Interviewer: How does a small protein grip a surface that mixes charged side chains, greasy patches and exposed backbone? That is the problem posed by this site on transcription elongation factor GreAB from Verrucomicrobiota.

The target sequence is: MSQKSELVERIRTELRARFDRLTGAAKDAHAAATDPGSKAESKYDTRNLEASYLAKGQARQVEELAEAVRIFETLALPEFGIEDAIDAGALVEVDLNGETASFLLAPVGGGMTLEHLGGELTVLTPESQMYQRLIGLRMGDSLESPALLVTEVG

The starting binder, a 93-residue miniprotein, is: GLRRLSPEEREALVEEALEALKVFGGLPLSDEQVKEFINEAIDYAYEFLPDVDDEEDAVERAYIYFVGKYPSLGEYQSEVMFLLRFLIRALRR

Modelled complex:
């Protein structure tokens, strides 16, 4: 049972939980936005505007999370050895401007953070610039801008 | 709850967040546009997030709101979430 497969399972669990929360929240926001008893007062106008933008964002996020849950259900990430170049699926640890940072290069779920080995791991997806900076690097490789050293690949 | 910031502390936070975002990956926006967004996000947090106990729930709600308001930000989810988390953590310190 590898650290990476346990990490992927924690991501699956969190994605399902977020999907369940968002689908419940989207239903509630829709009901609030269409409630004929809602009255426009200046205080409630601010709340209705926030609810309207939340509803638009929630609809988008529900679709994206449904896809992410589907992808992660069957996702198997390749294992990387000490000589392998970073590619899709890699678990990467770096020294970034003198601080340790950990990343998982995944197809979806970007921006999610999880506790990993006493620190914080961030999920990156291909559209992220940090993802693109890491692709092709190996343990011991470095970048100057930002100052980054690859300390582990798995 | 969220901590109150002096005008000087708020200006420092805006500059710190801009620089942290640049290290992480940046956005295809000018520094001034990013600062405007940062200030809007700070205002949003004070208005709608002071009663949200869980940090990640606060970040998620802010992200969902801002991609609802500015759909193009959804193409930069990692960067936008990084920035919002940076700001929310600073406001909760």
């Amino acid at each position: 049972m590898s650290q990476k497969s346990e990490l992927v399972e924690r991501i699956r669990t969190e994605l399902r939980a977020r999907f369940d929360r968002l689908t419940g929240a989207a239903k509630d926001a829709h009901a609030a936005a269409t409630d004929p008893g809602s009255k426009a007062e200046s205080k409630y106008d601010t709340r209705n505007l926030e609810a309207s933008y939340l509803a638009k964002g929630q609809a988008r996020q529900v679709e994206e999370l449904a896809e992410a849950v589907r992808i992660f259900e069957t996702l198997a990430l390749p294992e990387f050895g000490i000589e392998d170049a970073i590619d899709a699926g890699a678990l990467v640890e770096v020294d970034l401007n003198g601080e340790t940072a950990s990343f998982l290069l995944a197809p979806v779920g970007g921006g999610m953070t999880l506790e990993h080995l006493g620190g914080e791991l961030t999920v990156l997806t291909p559209e992220s610039q940090m993802y693109q900076r890491l692709i092709g690097l190996r343990m011991g490789d470095s970048l100057e801008s930002p100052a980054l050293l690859v300390t582990e690949v798995g | 709850g969220l901590r109150r910031l002096s005008p000087e502390e708020r200006e420092a936070l805006v500059e710190e967040a801009l620089e942290a975002l640049k290290v992480f990956g940046g956005l295809p926006l000018s520094d001034e546009q990013v600062k405007e967004f940062i200030n809007e996000a700070i205002d949003y947090a004070y208005e709608f997030l002071p009663d949200v106990d869980d940090e990640e729930d606060a970040v998620e709600r802010a992200y969902i709101y801002f991609v609802g308001k500015y759909p193009s930000l959804g193409e930069y989810q990692s960067e936008v979430m990084f920035l919002l988390r940076f700001l929310i953590r600073a406001l909760r310190r």

Designer: Each kind of surface needs a chemically suitable partner. All structures and effects on binding here are model predictions, with no assay behind them.

Interviewer: Each step alters one binder residue in the baseline, the best design so far. Binder Phe48, in helix 2, rests against target Thr46 and Glu50. Can you tell me whether p.Phe48Tyr improves affinity?

Designer: No, predicted affinity is steady. Tyrosine keeps the Glu50 contact and hydrogen-bonds to Thr46, but those bonds may only replace ones to water. Phenylalanine stays.

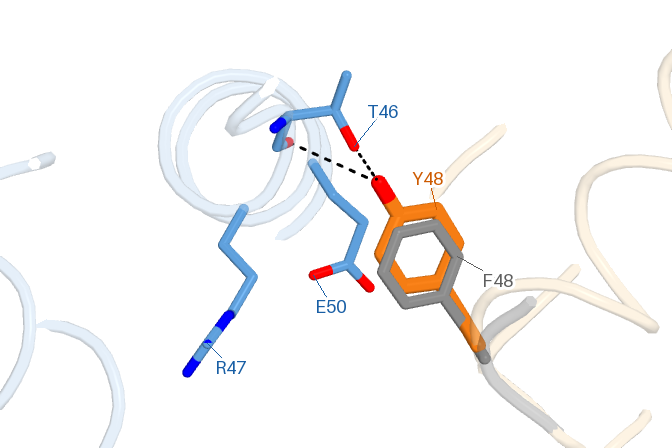
The swap p.Phe48Tyr beside target Thr46, Arg47 and Glu50, with the old side chain gray, the new one orange and target residues blue. Here and below, any dashes link polar atoms that lie close in one sampled model; a bond that most other predictions lack is treated as absent in the text.

Interviewer: Binder Gln77, in helix 5, touches target Gly110 and hydrogen-bonds to its backbone. Would p.Gln77Ile help or hurt?

Designer: Neither, in the model. Isoleucine keeps the contact without the bond, suggesting that bond contributes little.

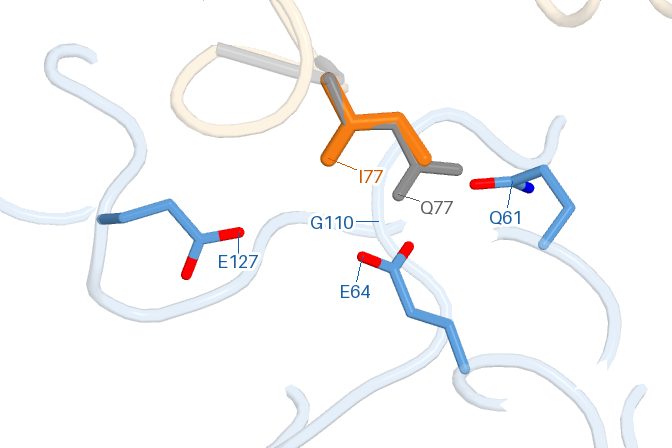
The swap p.Gln77Ile with target Gln61, Glu64, Gly110 and Glu127.

Interviewer: Binder Glu75, in helix 4, only grazes target Arg60 and Glu127. Does p.Glu75Ala gain or lose affinity?

Designer: Neither; computed affinity is conserved. Alanine is equally peripheral, and binder Pro71 loses its backbone bond to Arg60 at no evident cost.

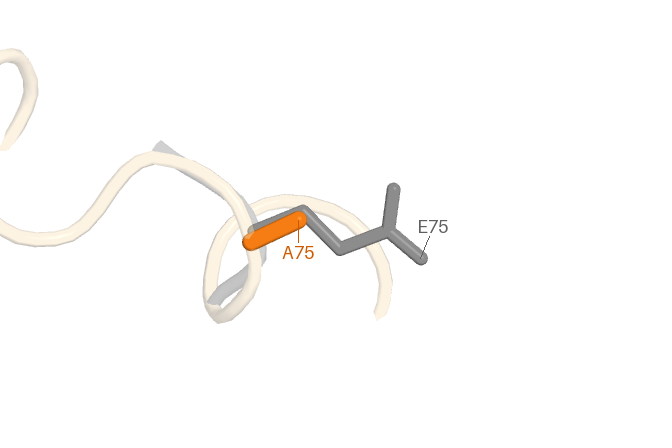
The swap p.Glu75Ala, with no target residue near enough to draw.

Interviewer: Binder Arg85, in helix 5, hydrogen-bonds to the backbone of target Gly111 and leans on Thr113. Is p.Arg85Ile likely to strengthen binding?

Designer: No, it is predicted to weaken it greatly. The model cannot place this variant reliably, so there are no contacts to read. Isoleucine presumably lacks the reach and hydrogen-bond donors needed here, and arginine stays.

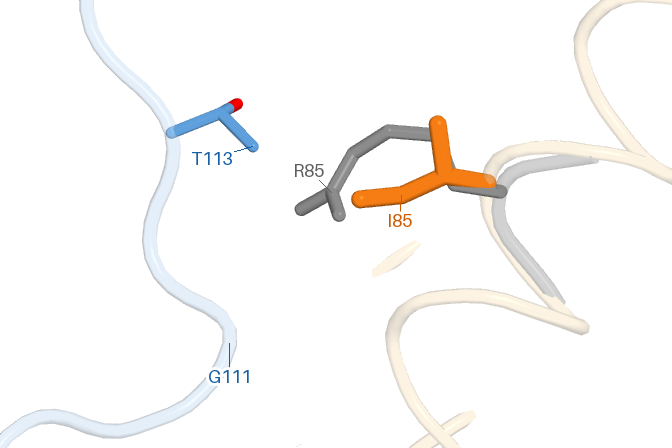
The swap p.Arg85Ile, laid onto the earlier design's pose, with target Gly111 and Thr113.

Interviewer: On the same helix, binder Glu79 hydrogen-bonds to the backbone of target Gln129. Is binding preserved, improved or reduced by p.Glu79Lys?

Designer: Sharply reduced, by prediction, and again no trustworthy arrangement emerges. A carboxylate can accept a bond from a backbone NH while lysine cannot, which may explain it, as may the reversed charge.

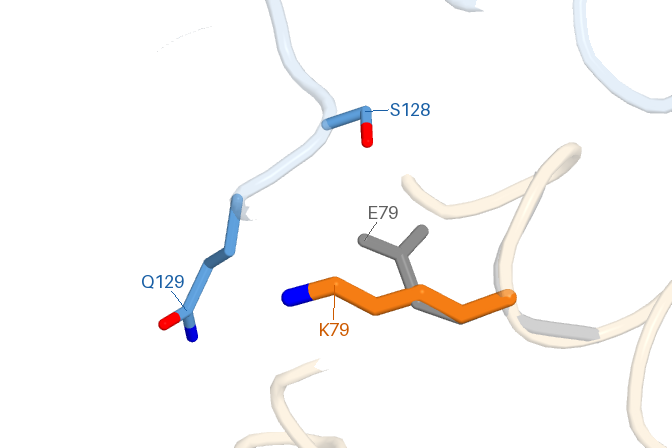
The swap p.Glu79Lys, laid onto the earlier design's pose, with target Ser128 and Gln129.

Interviewer: Binder Ala17, in helix 1, has no lasting contact with the target. Should I prioritize p.Ala17Ser?

Designer: No particular reason; predicted binding is unchanged. Serine finds no steady partner either, so the starting design remains the baseline.

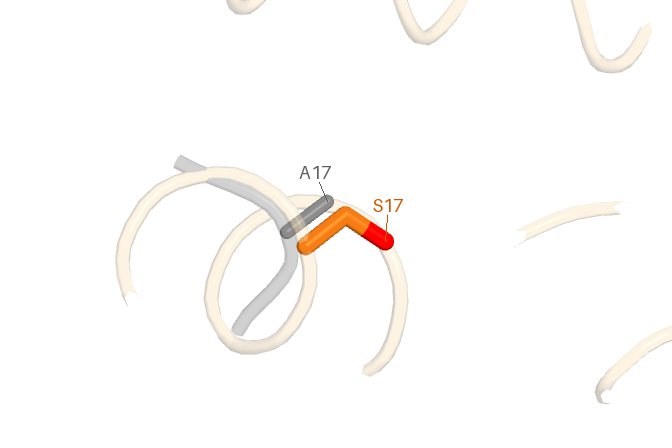
The swap p.Ala17Ser, with no target residue within drawing range.

Interviewer: Binder Asp57, in helix 3, just brushes target Arg21. Can you tell me whether p.Asp57Leu improves affinity?

Designer: Yes, predicted affinity improves, and this becomes the baseline. Leucine settles against Arg21, plausibly along the greasy stem of its side chain, whereas aspartate made no salt bridge. Binder Phe24 also reaches target Thr122, but it does that in some neutral steps too.

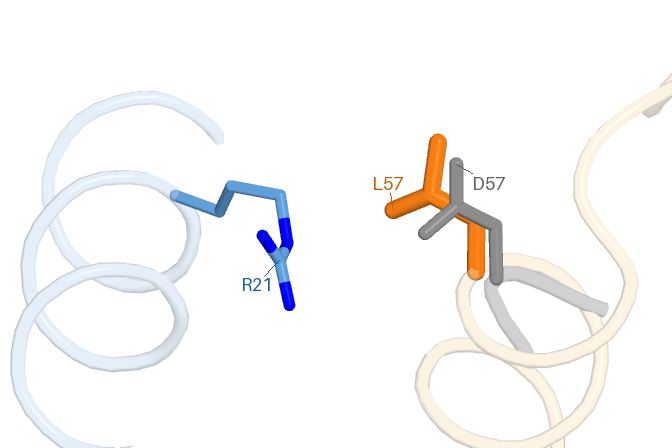
The swap p.Asp57Leu beside target Arg21.

Interviewer: Further along helix 3, binder Val67 skims target Gly57 and Arg60. Would p.Val67Thr help or hurt?

Designer: Neither, really, as modelled. Threonine is similar in shape and holds no steady contact, so little seems at stake. Valine stays.

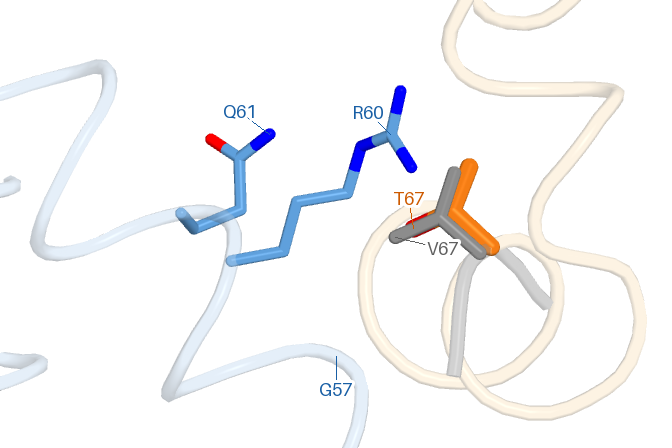
The swap p.Val67Thr with target Gly57, Arg60 and Gln61.

Interviewer: Binder Ser78, in helix 5, now lies loosely beside target Gly110, Gly111, Val123, Leu124, Thr125 and Ser128. Does p.Ser78Asp gain or lose affinity?

Designer: It gains predicted affinity and joins Leu57 in the baseline. Aspartate fits against Gly110 and Ser128, and hydrogen-bonds to Ser128 and to both the side chain and backbone of Thr125. Its carboxylate probably suits this cluster of donors, outweighing binder Gln77's lost packing against Gly110.

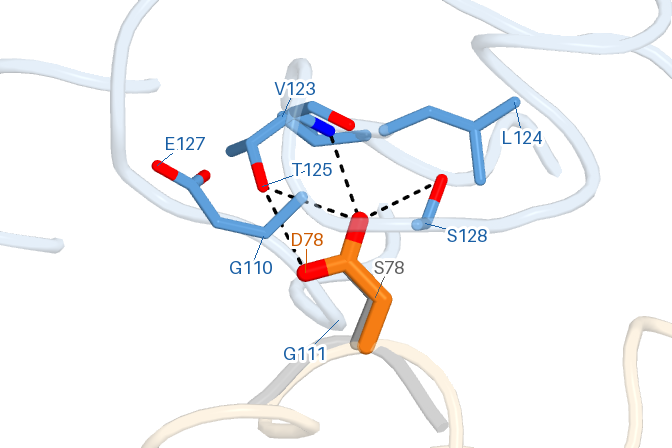
The swap p.Ser78Asp among target residues including Gly110, Thr125 and Ser128.

Interviewer: Binder Tyr65, in helix 3, lies across target Glu50, Tyr53 and Leu54. Is p.Tyr65Leu likely to strengthen binding?

Designer: No, it is predicted to be neutral. Leucine keeps only Leu54. Binder Tyr44 lets go of Glu50, and Leu57 of Arg21, while Val67 gains target Arg60. The contacts don't explain why so much loss is tolerated. Tyrosine stays.

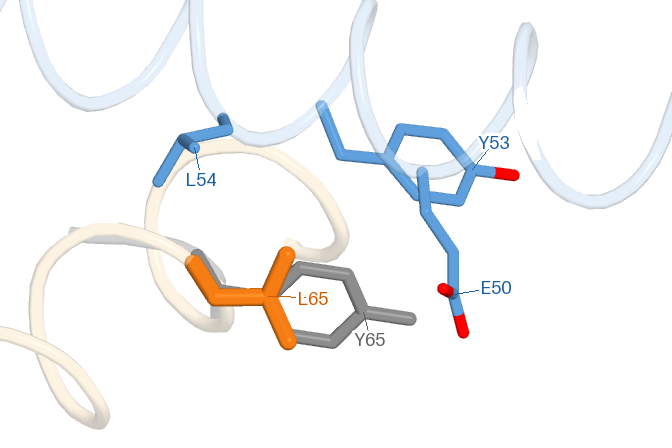
The swap p.Tyr65Leu with target Glu50, Tyr53 and Leu54.

Interviewer: Binder Arg85 still bonds to the target's Gly111 backbone and touches Thr113. Is binding preserved, improved or reduced by p.Arg85Ala?

Designer: Greatly reduced, the model predicts. Alanine makes no lasting contact, and like charges draw close elsewhere: binder Glu56 to target Glu14, and binder Arg61 to target Arg47. With both isoleucine and alanine faring badly, the likely cause is the loss of arginine's long, polar reach.

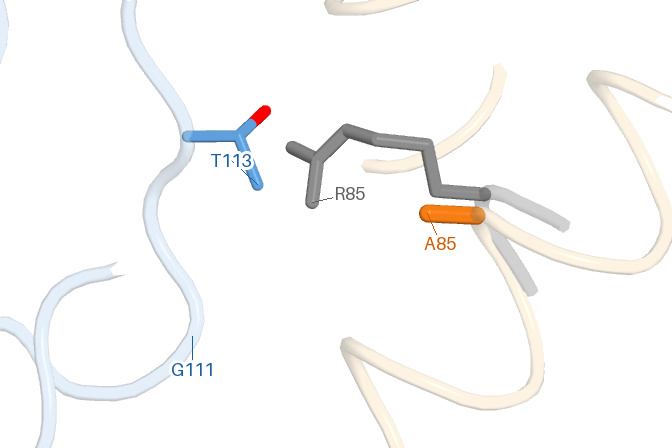
The swap p.Arg85Ala with target Gly111 and Thr113.

Interviewer: Binder Pro71, in helix 4, hydrogen-bonds through its backbone to target Arg60. Should I prioritize p.Pro71Leu?

Designer: No particular reason; computed binding is unchanged. Leucine keeps that bond, presumably because it needs no particular side chain, though binder Gly25 loses its bond to target Gln129. Proline stays.

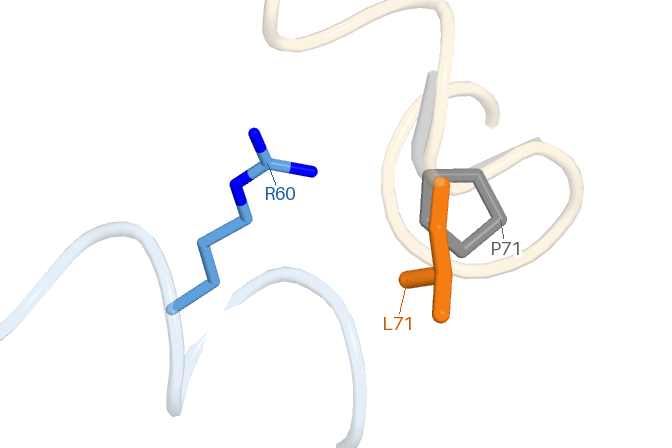
The swap p.Pro71Leu beside target Arg60.

Interviewer: Binder Phe48 now sits against target Thr46, Arg47 and Glu50. Can you tell me whether p.Phe48His improves affinity?

Designer: No, predicted affinity holds steady. Histidine touches Thr46 and Glu50 and hydrogen-bonds to the latter, but gives up Arg47. As with tyrosine, a ring seems sufficient and extra polarity brings no net gain. The baseline stands.

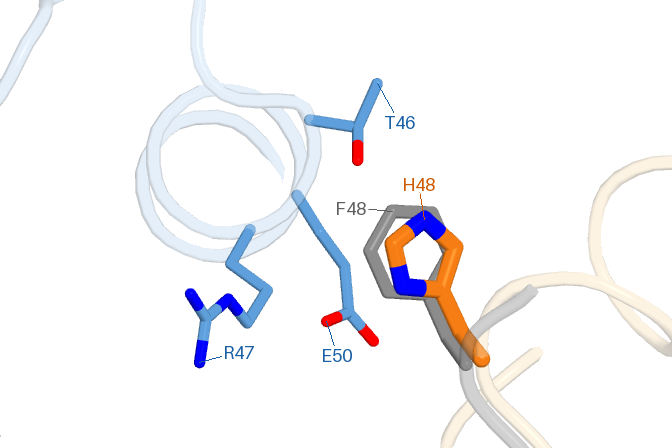
The swap p.Phe48His with target Thr46, Arg47 and Glu50.

Interviewer: Binder Gly68, in helix 3, makes only glancing contact with target Tyr53, Lys56 and Gly57. Would p.Gly68Phe help or hurt?

Designer: Hurt, according to the model. The ring presses on all three and on Arg60, but binder Tyr65 loses target Leu54 and Pro71 loses its bond to Arg60. The bulk probably wedges the helices apart, so glycine stays.

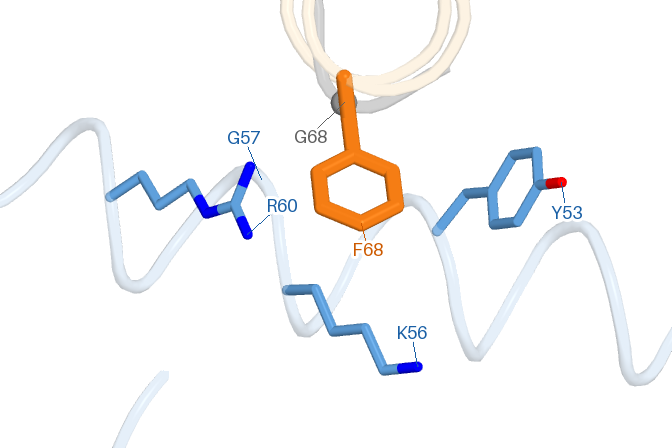
The swap p.Gly68Phe with target Tyr53, Lys56, Gly57 and Arg60.

Interviewer: Binder Val23, in helix 1, touches target Leu96 and hydrogen-bonds through its backbone to Arg133. Does p.Val23Ile gain or lose affinity?

Designer: Neither; predicted affinity is conserved. Isoleucine keeps both interactions, and its extra carbon apparently adds nothing. Valine stays.

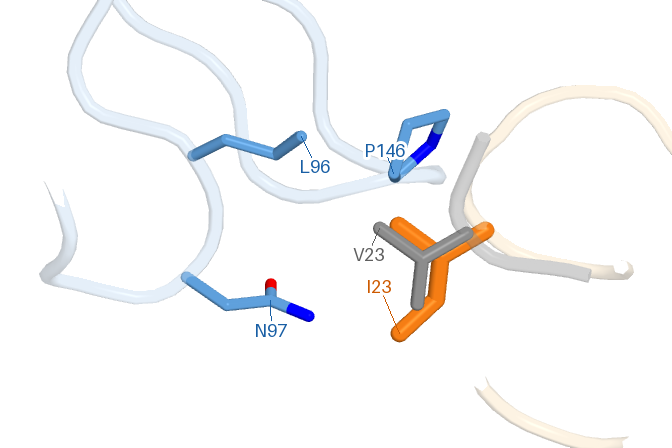
The swap p.Val23Ile with target Leu96, Asn97 and Pro146.

Interviewer: With binder Val23 still engaging target Leu96 and Arg133, is p.Val23Pro likely to strengthen binding?

Designer: No, it is predicted to weaken it. Proline loses both interactions and touches target Pro146 instead. Binder Phe24 trades target Leu124 for Phe103, and Asp78 loses its bond to Ser128. Proline's rigid ring probably distorts a backbone that valine and isoleucine both accommodate.

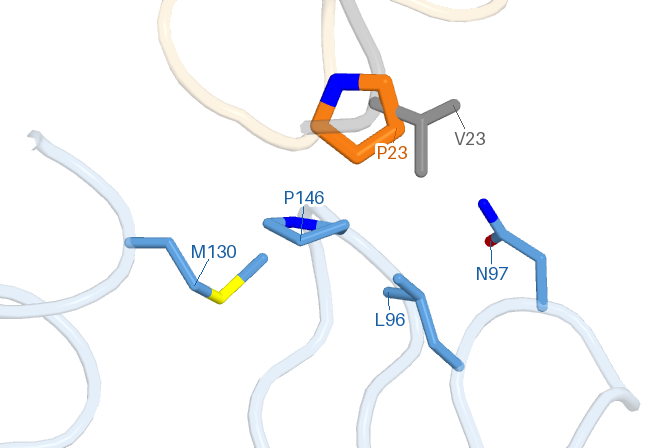
The swap p.Val23Pro with target Leu96, Asn97, Met130 and Pro146.

Interviewer: Which design comes out best?

Designer: The one carrying p.Asp57Leu and p.Ser78Asp, which is predicted to bind better than the start and has a confidently modelled interface.

Its sequence is: GLRRLSPEEREALVEEALEALKVFGGLPLSDEQVKEFINEAIDYAYEFLPDVDDEELAVERAYIYFVGKYPSLGEYQDEVMFLLRFLIRALRR

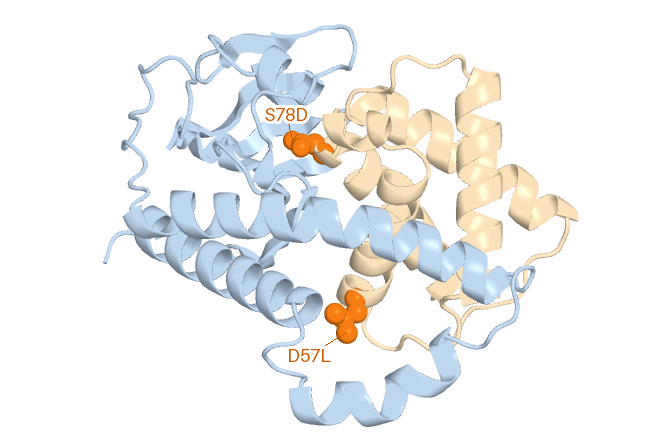
The whole final complex, with the target pale blue, the binder pale orange and the side chains that differ from the start as orange spheres.

Interviewer: So what does this target want from a binder?

Designer: The predictions favor precise polar partners for its loops: binder Arg85 reaching target Gly111, Glu79 at the Gln129 backbone, and Asp78 at Thr125 and Ser128. They also favor leucine at binder position 57, against target Arg21, and a branched hydrophobic residue at 23, against target Leu96. Binder Ile64 nestles among target Leu22, Leu54 and Gln61, and Glu60, Arg61 and Arg89 form salt bridges, though no swap tests these.

Binder position 48 accepts several rings, and 17, 65, 67, 71, 75 and 77 each tolerate the swap tried. The predictions argue against short nonpolar residues at 85, lysine at 79, a bulky ring at 68 and proline at 23.